# Shaping a nanobody against a glyoxalase

The site on this target, a glyoxalase from Alteromonadaceae, posed a mixed chemical problem. Aromatic and aliphatic side chains lay among acidic and basic ones, so a binder had to cover greasy surface without leaving a buried charge unpaired.

Target sequence: MSDSTSDWRDLTVDDAVAVSDFYVAVLGWQKEALAMGEYNDFIVKDSDGKVMGGICHRKGPNAEVPTGWLPYFTTRDFDASVSQVVEQGGKLLSKVREHGTARFVYVSDPSGAYFALYSEG

Starting nanobody: QVQLVESGGGLVQAEGSLRLSCLVSGDFRRFYFMGWYRQAPGKQREFVARIVFGGRIDYADSVRGRFTISKDNSKKTLYLQMGSLQPEDTAVYYCRLEGDDDYWGQGTQVTVSS

Predicted starting complex, target first:
């Protein structure tokens, strides 16, 4: 039994071109440009072509995303999980985004570690 | 065991509209992109639009502003709403799910006449 999308993660940085090149050189990853108008963000895959996630500039839709690899963790009850983030001493770091039935939000735990809370709907 | 069935193609006049559908059946596992590609006669297959994991939408420059990709998870259906169609949009359109495994539909023909 496998959980689809459990391995996706995003990295947001000031210079996604330079940082994506770092991972290509160090880990043998592959990258694919994702056009954002006047700049590119990147989809990254490991040396076997397995998708790892994205490396993105801190611009546009990602302007307020914290620096660091952000794993996506899936919840069965998005609204309950959002409430529990605050009740358990975490913080919401972005607005909740919706597209179709999917919803996600960037959060921090009480120690300041970041992740994306995600529901496919 | 994932199967993709496209529909909605056909013949349409320039400036017309079509909506393509892609019904997904079987067990969804580990996909990061769901989208549409097209291939015109004598050309390489090219990217049209995709929904990236997390909900971000990516369009080829040639269709941005004219085409809209969307999905309905309850119906397991991916859509491509195509507006302001031009003869250059004539192609076979393919639905694709990409993740740990890569799935393609059989394609649906779109023909735009002047």
């Amino acid at each position: 039994m496998s959980d689809s999308t459990s391995d996706w993660r995003d990295l947001t940085v000031d210079d996604a071109v330079a940082v994506s090149d770092f991972y290509v050189a160090v880990l043998g990853w592959q990258k694919e440009a994702l056009a954002m108008g006047e700049y590119n963000d990147f989809i990254v895959k490991d040396s076997d072509g397995k998708v790892m996630g994205g490396i993105c500039h801190r611009k546009g839709p990602n302007a307020e995303v914290p620096t660091g690899w952000l794993p996506y963790f899936t919840t069965r009850d998005f609204d309950a999980s959002v409430s529990q983030v605050v009740e358990q001493g975490g913080k919401l770091l972005s607005k909740v985004r919706e597209h179709g039935t999917a919803r996600f939000v960037y959060v921090s735990d009480p120690s300041g570690a970041y992740f994306a809370l995600y529901s496919e709907g | 065991q994932v199967q993709l069935v496209e529909s909605g193609g056909g013949l349409v006049q320039a400036e017309g509209s079509l909506r393509l559908s892609c019904l997904v059946s079987g067990d969804f596992r580990r996909f990061y992109f769901m989208g549409w590609y097209r291939q015109a006669p004598g050309k390489q297959r090219e990217f049209v639009a995709r929904i990236v994991f997390g909900g971000r939408i990516d369009y080829a420059d040639s269709v941005r502003g004219r085409f809209t990709i969307s999905k309905d998870n309850s119906k397991k259906t991916l859509y491509l709403q195509m507006g302001s169609l031009q003869p250059e949009d004539t192609a076979v359109y393919y639905c694709r799910l990409e993740g740990d495994d890569d799935y393609w539909g059989q394609g649906t023909q779109v023909t735009v006449s002047s």

Every structure and binding outcome here was computed, and none was measured in a lab. Residues are numbered sequentially along each chain, not by an antibody scheme. All mutations were in the nanobody's binding loops, CDR1 to CDR3, and each candidate was compared with the parent sequence, the best design up to that point.

## CDR1 and CDR3

The first candidate combined Arg30 to Lys and Phe33 to Ile in CDR1 with Asp101 to Arg in CDR3. Arg30 had grazed the target's N-terminus, Phe33 had packed on target Trp8, Ile43 and Val51, and Asp101 had no steady partner. Predicted binding was greatly enhanced, and this became the parent sequence. Lys30 hydrogen-bonded to the backbone of target Thr5, Ile33 rested on target Ile43, and Arg101 stayed free. Binder Tyr32 gained a hydrogen bond to the backbone of target Asp7. The smaller residue at 33 may have let CDR1 settle, but no single mutation could be credited.

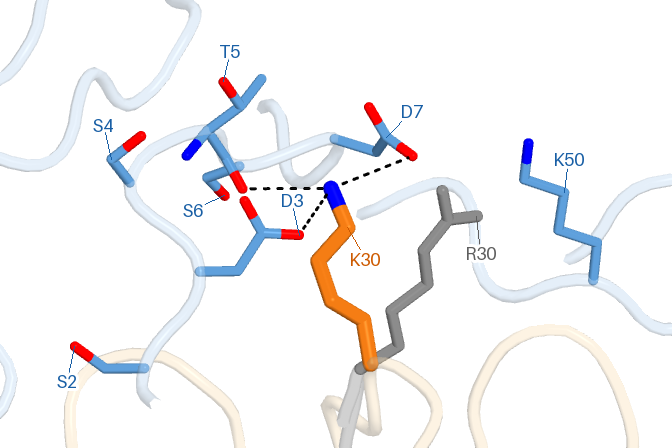
Arg30 to Lys near target Ser2 to Asp7, with the old side chain gray, the new one orange and target residues blue. Each close-up shows one of several predicted models, with close polar atoms joined by dashes; the text follows the consensus of the predictions, so the two can differ.

Next came Asp100 to Asn, at a CDR3 position that only brushed target Lys50. This variant was predicted to bind better and became the parent sequence. Asn100 packed on that lysine, although binder Lys30 lost its hydrogen bond and binder Asp102 its salt bridge to target Lys45. A neutral amide may have sat more comfortably than an acid near target Asp7.

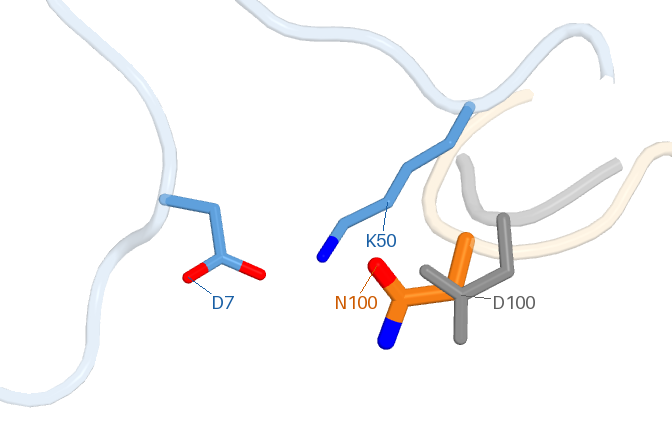
Asp100 to Asn, with target Asp7 and Lys50.

## CDR2 and the surrounding contacts

Arg50 to Val and Phe53 to Tyr in CDR2 were tried with Glu98 to Lys in CDR3. Arg50 had formed a salt bridge with target Glu32, Glu98 another with target Lys45, and Phe53 had packed on target Trp8, Tyr72 and Tyr118. Were the binder to take on all three, the predicted result would be a large loss of binding. No reliable pose emerged, so new contacts could not be read. Removing both charge pairs was a plausible cause.

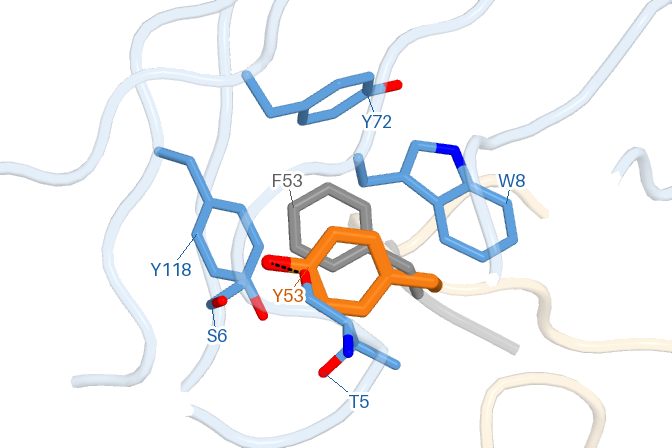
Phe53 to Tyr, with target Trp8, Tyr72 and Tyr118.

Another candidate carried Ile33 to Leu, Gly54 to Tyr and Gly99 to Leu. Ile33 had packed on target Ile43 and Val51, Gly54 had skimmed target His99, Phe104 and Tyr118, and Gly99 had shared a backbone hydrogen bond with target Val51. Predicted binding was sharply diminished. Tyr54 reached target Trp8, Tyr72, Phe104 and Tyr118, and Leu99 kept the backbone bond, while Leu33 traded target Val51 for Trp8. The contacts did not explain the loss, though replacing two glycines may have strained the loops.

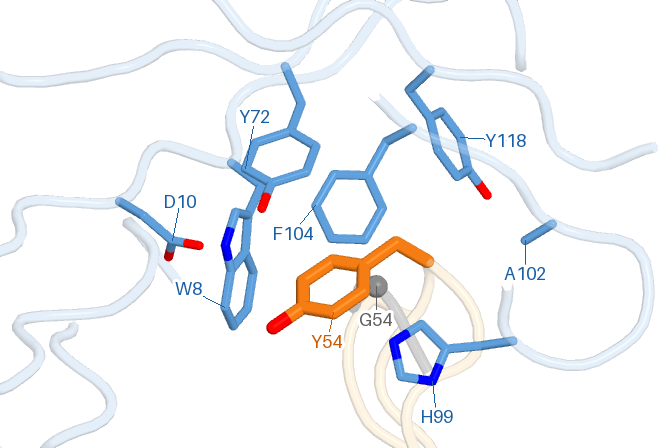
Gly54 to Tyr, with target Trp8, Tyr72, Phe104 and Tyr118.

Phe53 to Val, Gly55 to Tyr and Gly99 to Pro altered the ring on the target's aromatic patch, a glycine just touching target His99, and the backbone link to target Val51. The variant was dropped, with far worse predicted binding. Val53 kept the same partners and Tyr55 reached target Arg97 and Phe104, but Pro99 lost the link. Proline has no amide hydrogen to donate, which may have contributed.

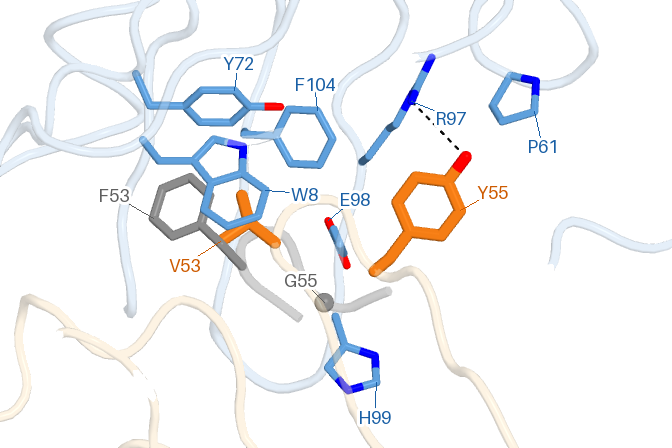
Phe53 to Val and Gly55 to Tyr, with target Trp8, Tyr72, Arg97 and Phe104.

Gly54 to Pro was tried alone, where the glycine had barely reached the target's rings. The predicted result was an improvement in binding, and the proline joined the parent sequence. It packed on target Tyr72, Phe104 and Tyr118. Its compact ring probably filled a small hydrophobic space while stiffening CDR2.

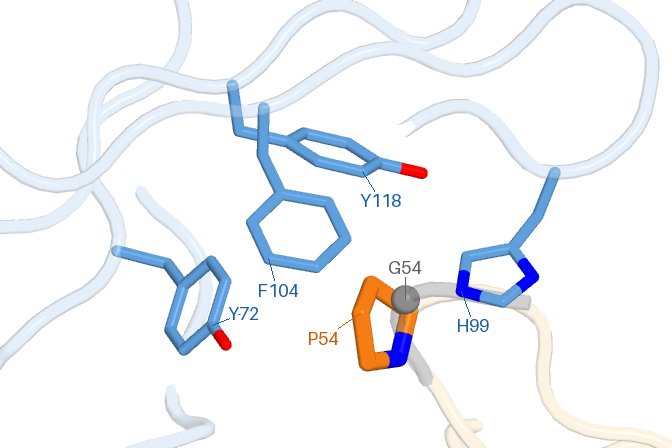
Gly54 to Pro, with target Tyr72, His99, Phe104 and Tyr118.

Phe53 to Ala, Gly55 to Leu and Asn100 to Asp followed, affecting the aromatic packing, the light touch on target His99 and the contact with target Lys50. Modelled binding fell steeply. The pose shifted, Ala53 held only target Trp8, and Asp100 drew away from the lysine. Leu55 spread across target Arg97 to His99, Ala102 and Phe104, which apparently could not compensate.

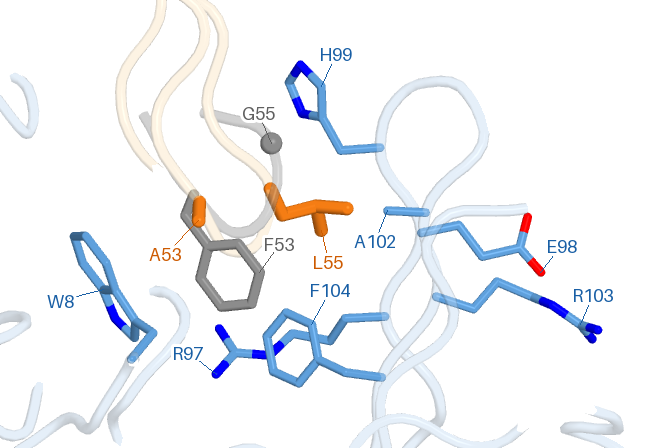
Gly55 to Leu and Phe53 to Ala, with target Trp8, Arg97, His99 and Phe104.

Phe53 to Leu and Pro54 to Glu changed both residues on the aromatic patch, and came with Gly99 to Ser opposite target Val51. This variant was expected to bind far worse. Ser99 kept the backbone bond, but Leu53 lost target Tyr118, and Glu54 gave up the proline's packing and lay near target Glu120. Repulsion between those acids was a likely contributor.

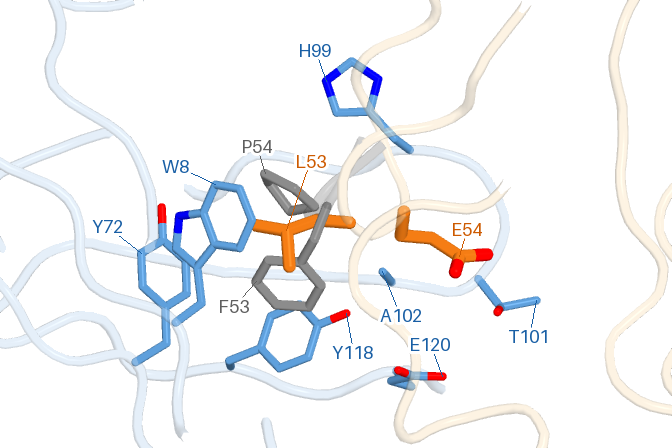
Pro54 to Glu and Phe53 to Leu, with the old binder laid onto the new pose beside target Trp8, Tyr72, Tyr118 and Glu120.

The next candidate joined Tyr32 to Trp, Val52 to Pro and Arg56 to Glu. Tyr32 had contacted target Asp7, Trp8 and Val51, Val52 had packed on target Trp8 and Ile43, and Arg56 had lain on target Leu34 and Met36. Adopting these would mean a large predicted loss of binding. Trp32 extended to target Thr5 and Ser6, but Pro52 left both of the valine's partners and Glu56 scarcely met the target. Weaker CDR2 packing may have outweighed the added CDR1 contacts.

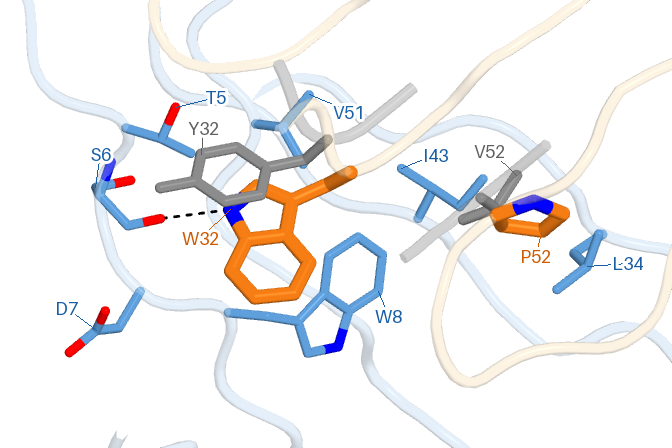
Tyr32 to Trp and Val52 to Pro, with target Asp7, Trp8, Leu34, Ile43 and Val51.

## Across the three loops

Arg101 to Gly removed a CDR3 side chain with no steady target contact. Predicted binding was preserved, and the parent sequence stood. Gly101 made no contact either, suggesting that the arginine itself had contributed little to the first candidate's gain.

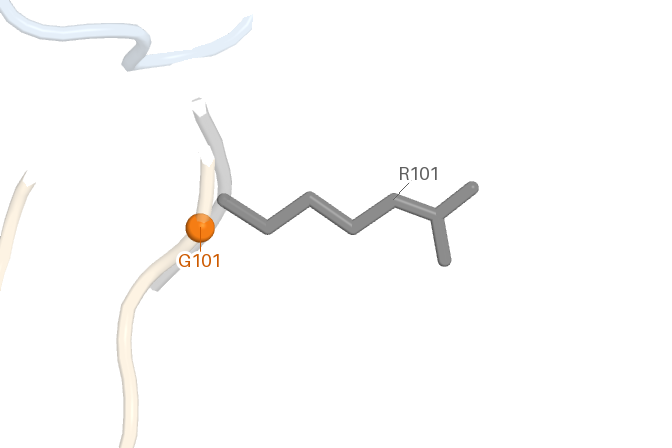
Arg101 to Gly, with no target residue close enough to be drawn.

Arg56 to His changed the CDR2 residue lying on target Leu34 and Met36. The variant showed neither clear gain nor loss in the prediction. His56 covered the same pair, so arginine's charge seemed dispensable there.

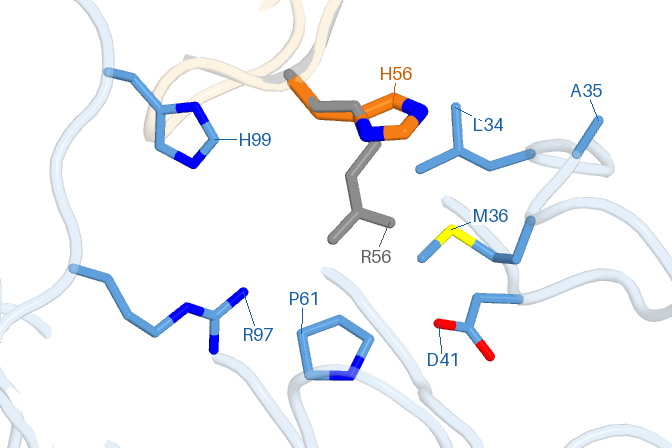
Arg56 to His, with target Leu34 and Met36.

Arg29 to Gly, Phe53 to Trp and Gly55 to Ala came together. Arg29 in CDR1 had grazed target Met1 and Ser2, Phe53 had occupied the aromatic patch, and Gly55 had brushed target His99. With these, the binder would be expected to bind less well. Gly29 touched nothing, Trp53 added target Ser6 and a hydrogen bond to target Tyr118, and Ala55 packed on target His99 and Phe104. The extra contacts left the decline unexplained, although CDR2 may have been crowded.

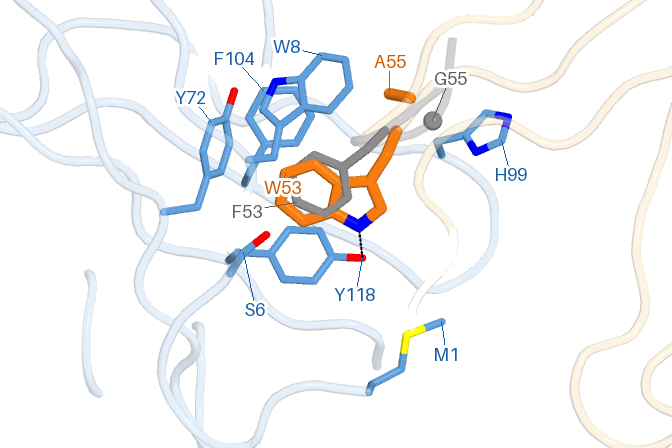
Phe53 to Trp and Gly55 to Ala, with target Trp8, Tyr72, His99, Phe104 and Tyr118.

Glu98 to Tyr replaced an acid that paired with target Lys45 but also sat near target Glu32. Computed binding was greatly diminished. Tyr98 hydrogen-bonded to the lysine and packed on it and on target Val51, yet the pose shifted and binder Tyr32 lost target Asp7. This lone mutation suggested that a bulky neutral ring could not stand in for the salt bridge.

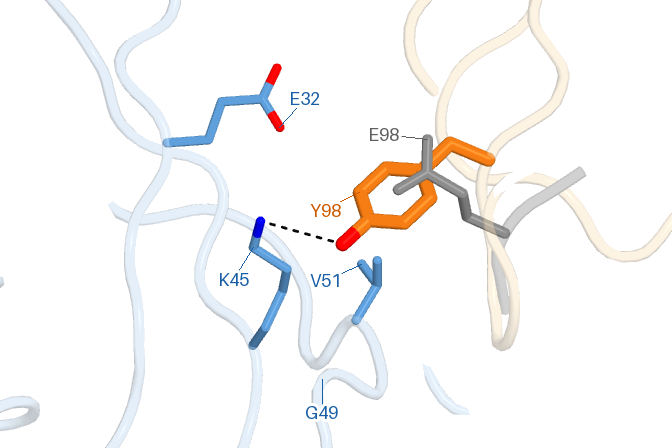
Glu98 to Tyr, with target Glu32, Lys45 and Val51.

Arg29 to Leu, Met34 to Val and Pro54 to Leu involved a marginal contact with the target's N-terminus, a CDR1 residue with no steady partner, and the proline on the aromatic patch. The variant was set aside, with worse predicted binding. Leu29 and Val34 made no steady contact, Leu54 exchanged target Phe104 for Trp8, and the pose moved, pulling binder Tyr32 off target Asp7 and Trp8. Leucine at 54 may have fitted less neatly than proline.

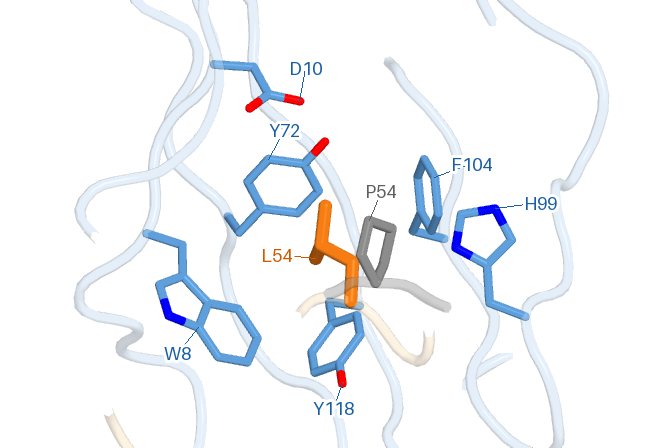
Pro54 to Leu, with target Trp8, Tyr72, His99, Phe104 and Tyr118.

Arg29 to Leu was then tried alone, again replacing the faint contact with target Met1 and Ser2. The predicted result was essentially no change in binding. Leu29 now packed on target Glu120, to no evident benefit. The previous loss therefore probably involved position 34 or 54.

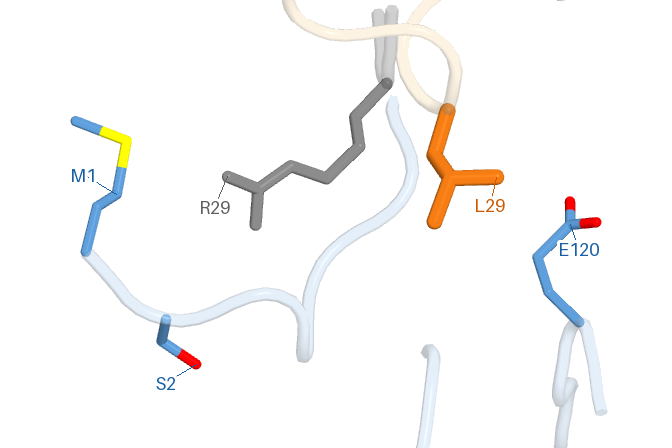
Arg29 to Leu, with target Met1, Ser2 and Glu120.

Asp58 to Arg reversed the charge of a CDR2 residue packed on target Leu34. Modelled binding held steady, and the mutation was not kept. Arg58 retained that packing and hydrogen-bonded to the backbone of target Ala35, while binder Arg56 lost target Met36. These changes may have cancelled.

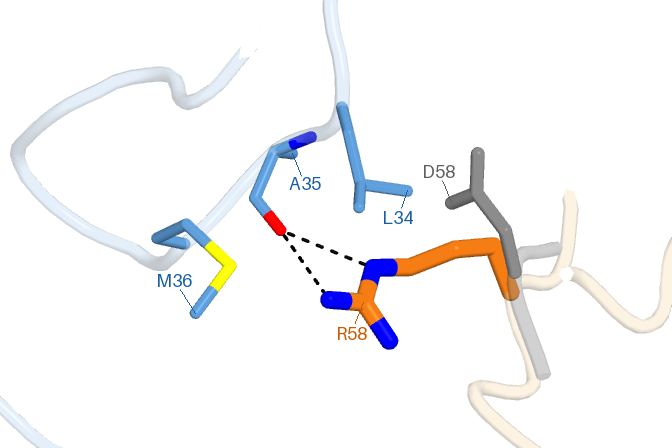
Asp58 to Arg, with target Leu34, Ala35 and Met36.

Arg50 to Lys, Gly55 to Leu and Asn100 to Ile formed another candidate. Arg50 had bound both target Glu32 and the backbone of target Ala33, Gly55 had skimmed target His99, and Asn100 had rested on target Lys50. This variant was predicted to bind far worse. The binder's new Lys50 kept the salt bridge but lost the hydrogen bond, Leu55 again pressed on the target around His99, and Ile100 made only glancing contact. Any of these could have been costly.

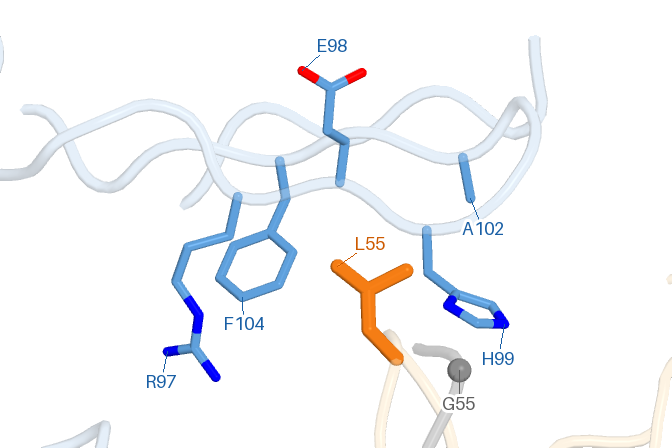
Gly55 to Leu, with target Arg97, Glu98, His99, Ala102 and Phe104.

Arg29 to Ser shortened the side chain that grazed target Met1 and Ser2. Were the binder to adopt it, predicted binding would stay about the same. Ser29 had no steady contact, consistent with a peripheral position.

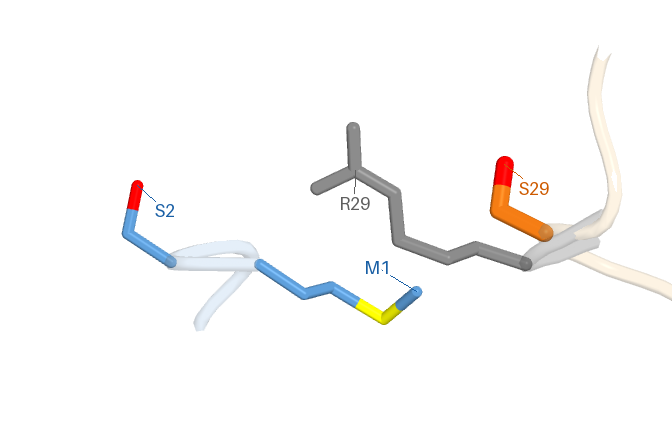
Arg29 to Ser, with target Met1 and Ser2.

Arg29 to Ser was also combined with Arg56 to Phe and Ile57 to Leu. Beyond Arg29's faint touch, Arg56 had packed on target Leu34 and Met36, and Ile57 had no steady partner. Predicted binding was enhanced, and all three were carried forward. Phe56 covered the same two residues, while Ser29 and Leu57 stayed free. A nonpolar ring plausibly suited that greasy pair better than arginine or histidine did, but the mutations at 56 and 57 were never separated.

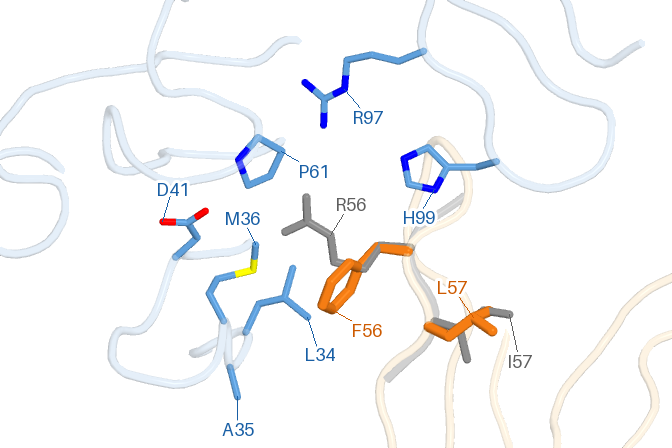
Arg56 to Phe and Ile57 to Leu, with target Leu34 and Met36.

## What this target wants

That last candidate was the best overall, with a confidently modelled interface and far better predicted binding than the start. It carried Ser29, Lys30, Ile33, Pro54, Phe56, Leu57, Asn100 and Arg101.

Final nanobody: QVQLVESGGGLVQAEGSLRLSCLVSGDFSKFYIMGWYRQAPGKQREFVARIVFPGFLDYADSVRGRFTISKDNSKKTLYLQMGSLQPEDTAVYYCRLEGNRDYWGQGTQVTVSS

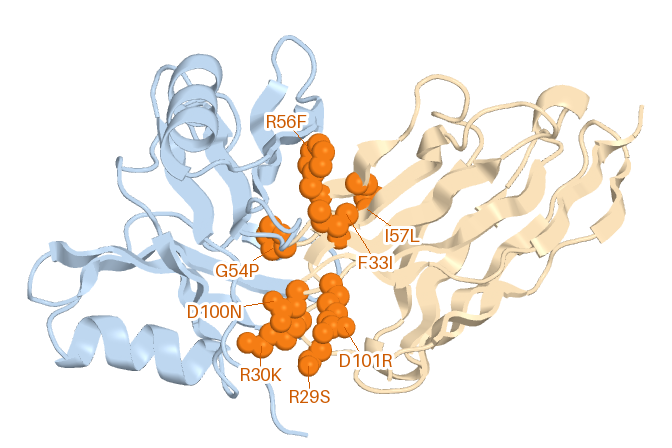
The final complex, with the target pale blue, the binder pale orange and side chains that differ from the start as orange spheres.

The predictions favored a closely fitted hydrophobic center. Binder Tyr32, Ile33 and Val52 covered the target's Trp8, Ile43 and Val51, while binder Phe53 and Pro54 supplied a flat ring and a compact one for the aromatic patch. Binder Phe56 gave target Leu34 and Met36 a nonpolar partner.

Around that center, they favored binder Arg50 against target Glu32, binder Glu98 against target Lys45, and a neutral Asn100 on target Lys50. Binder Lys30 ended up paired with target Asp7, and binder Gly99 kept its backbone bond to target Val51. Binder positions 29, 58 and 101 tolerated the single mutations tried.

The predictions argued against a bulky neutral residue at binder position 98. Every candidate that replaced binder Arg50, Phe53, Gly55 or Gly99, or put a large or acidic residue at 54, also fared worse, though always with other mutations present. Throughout, the predictions favored snug packing and paired charges over simply touching more of the target.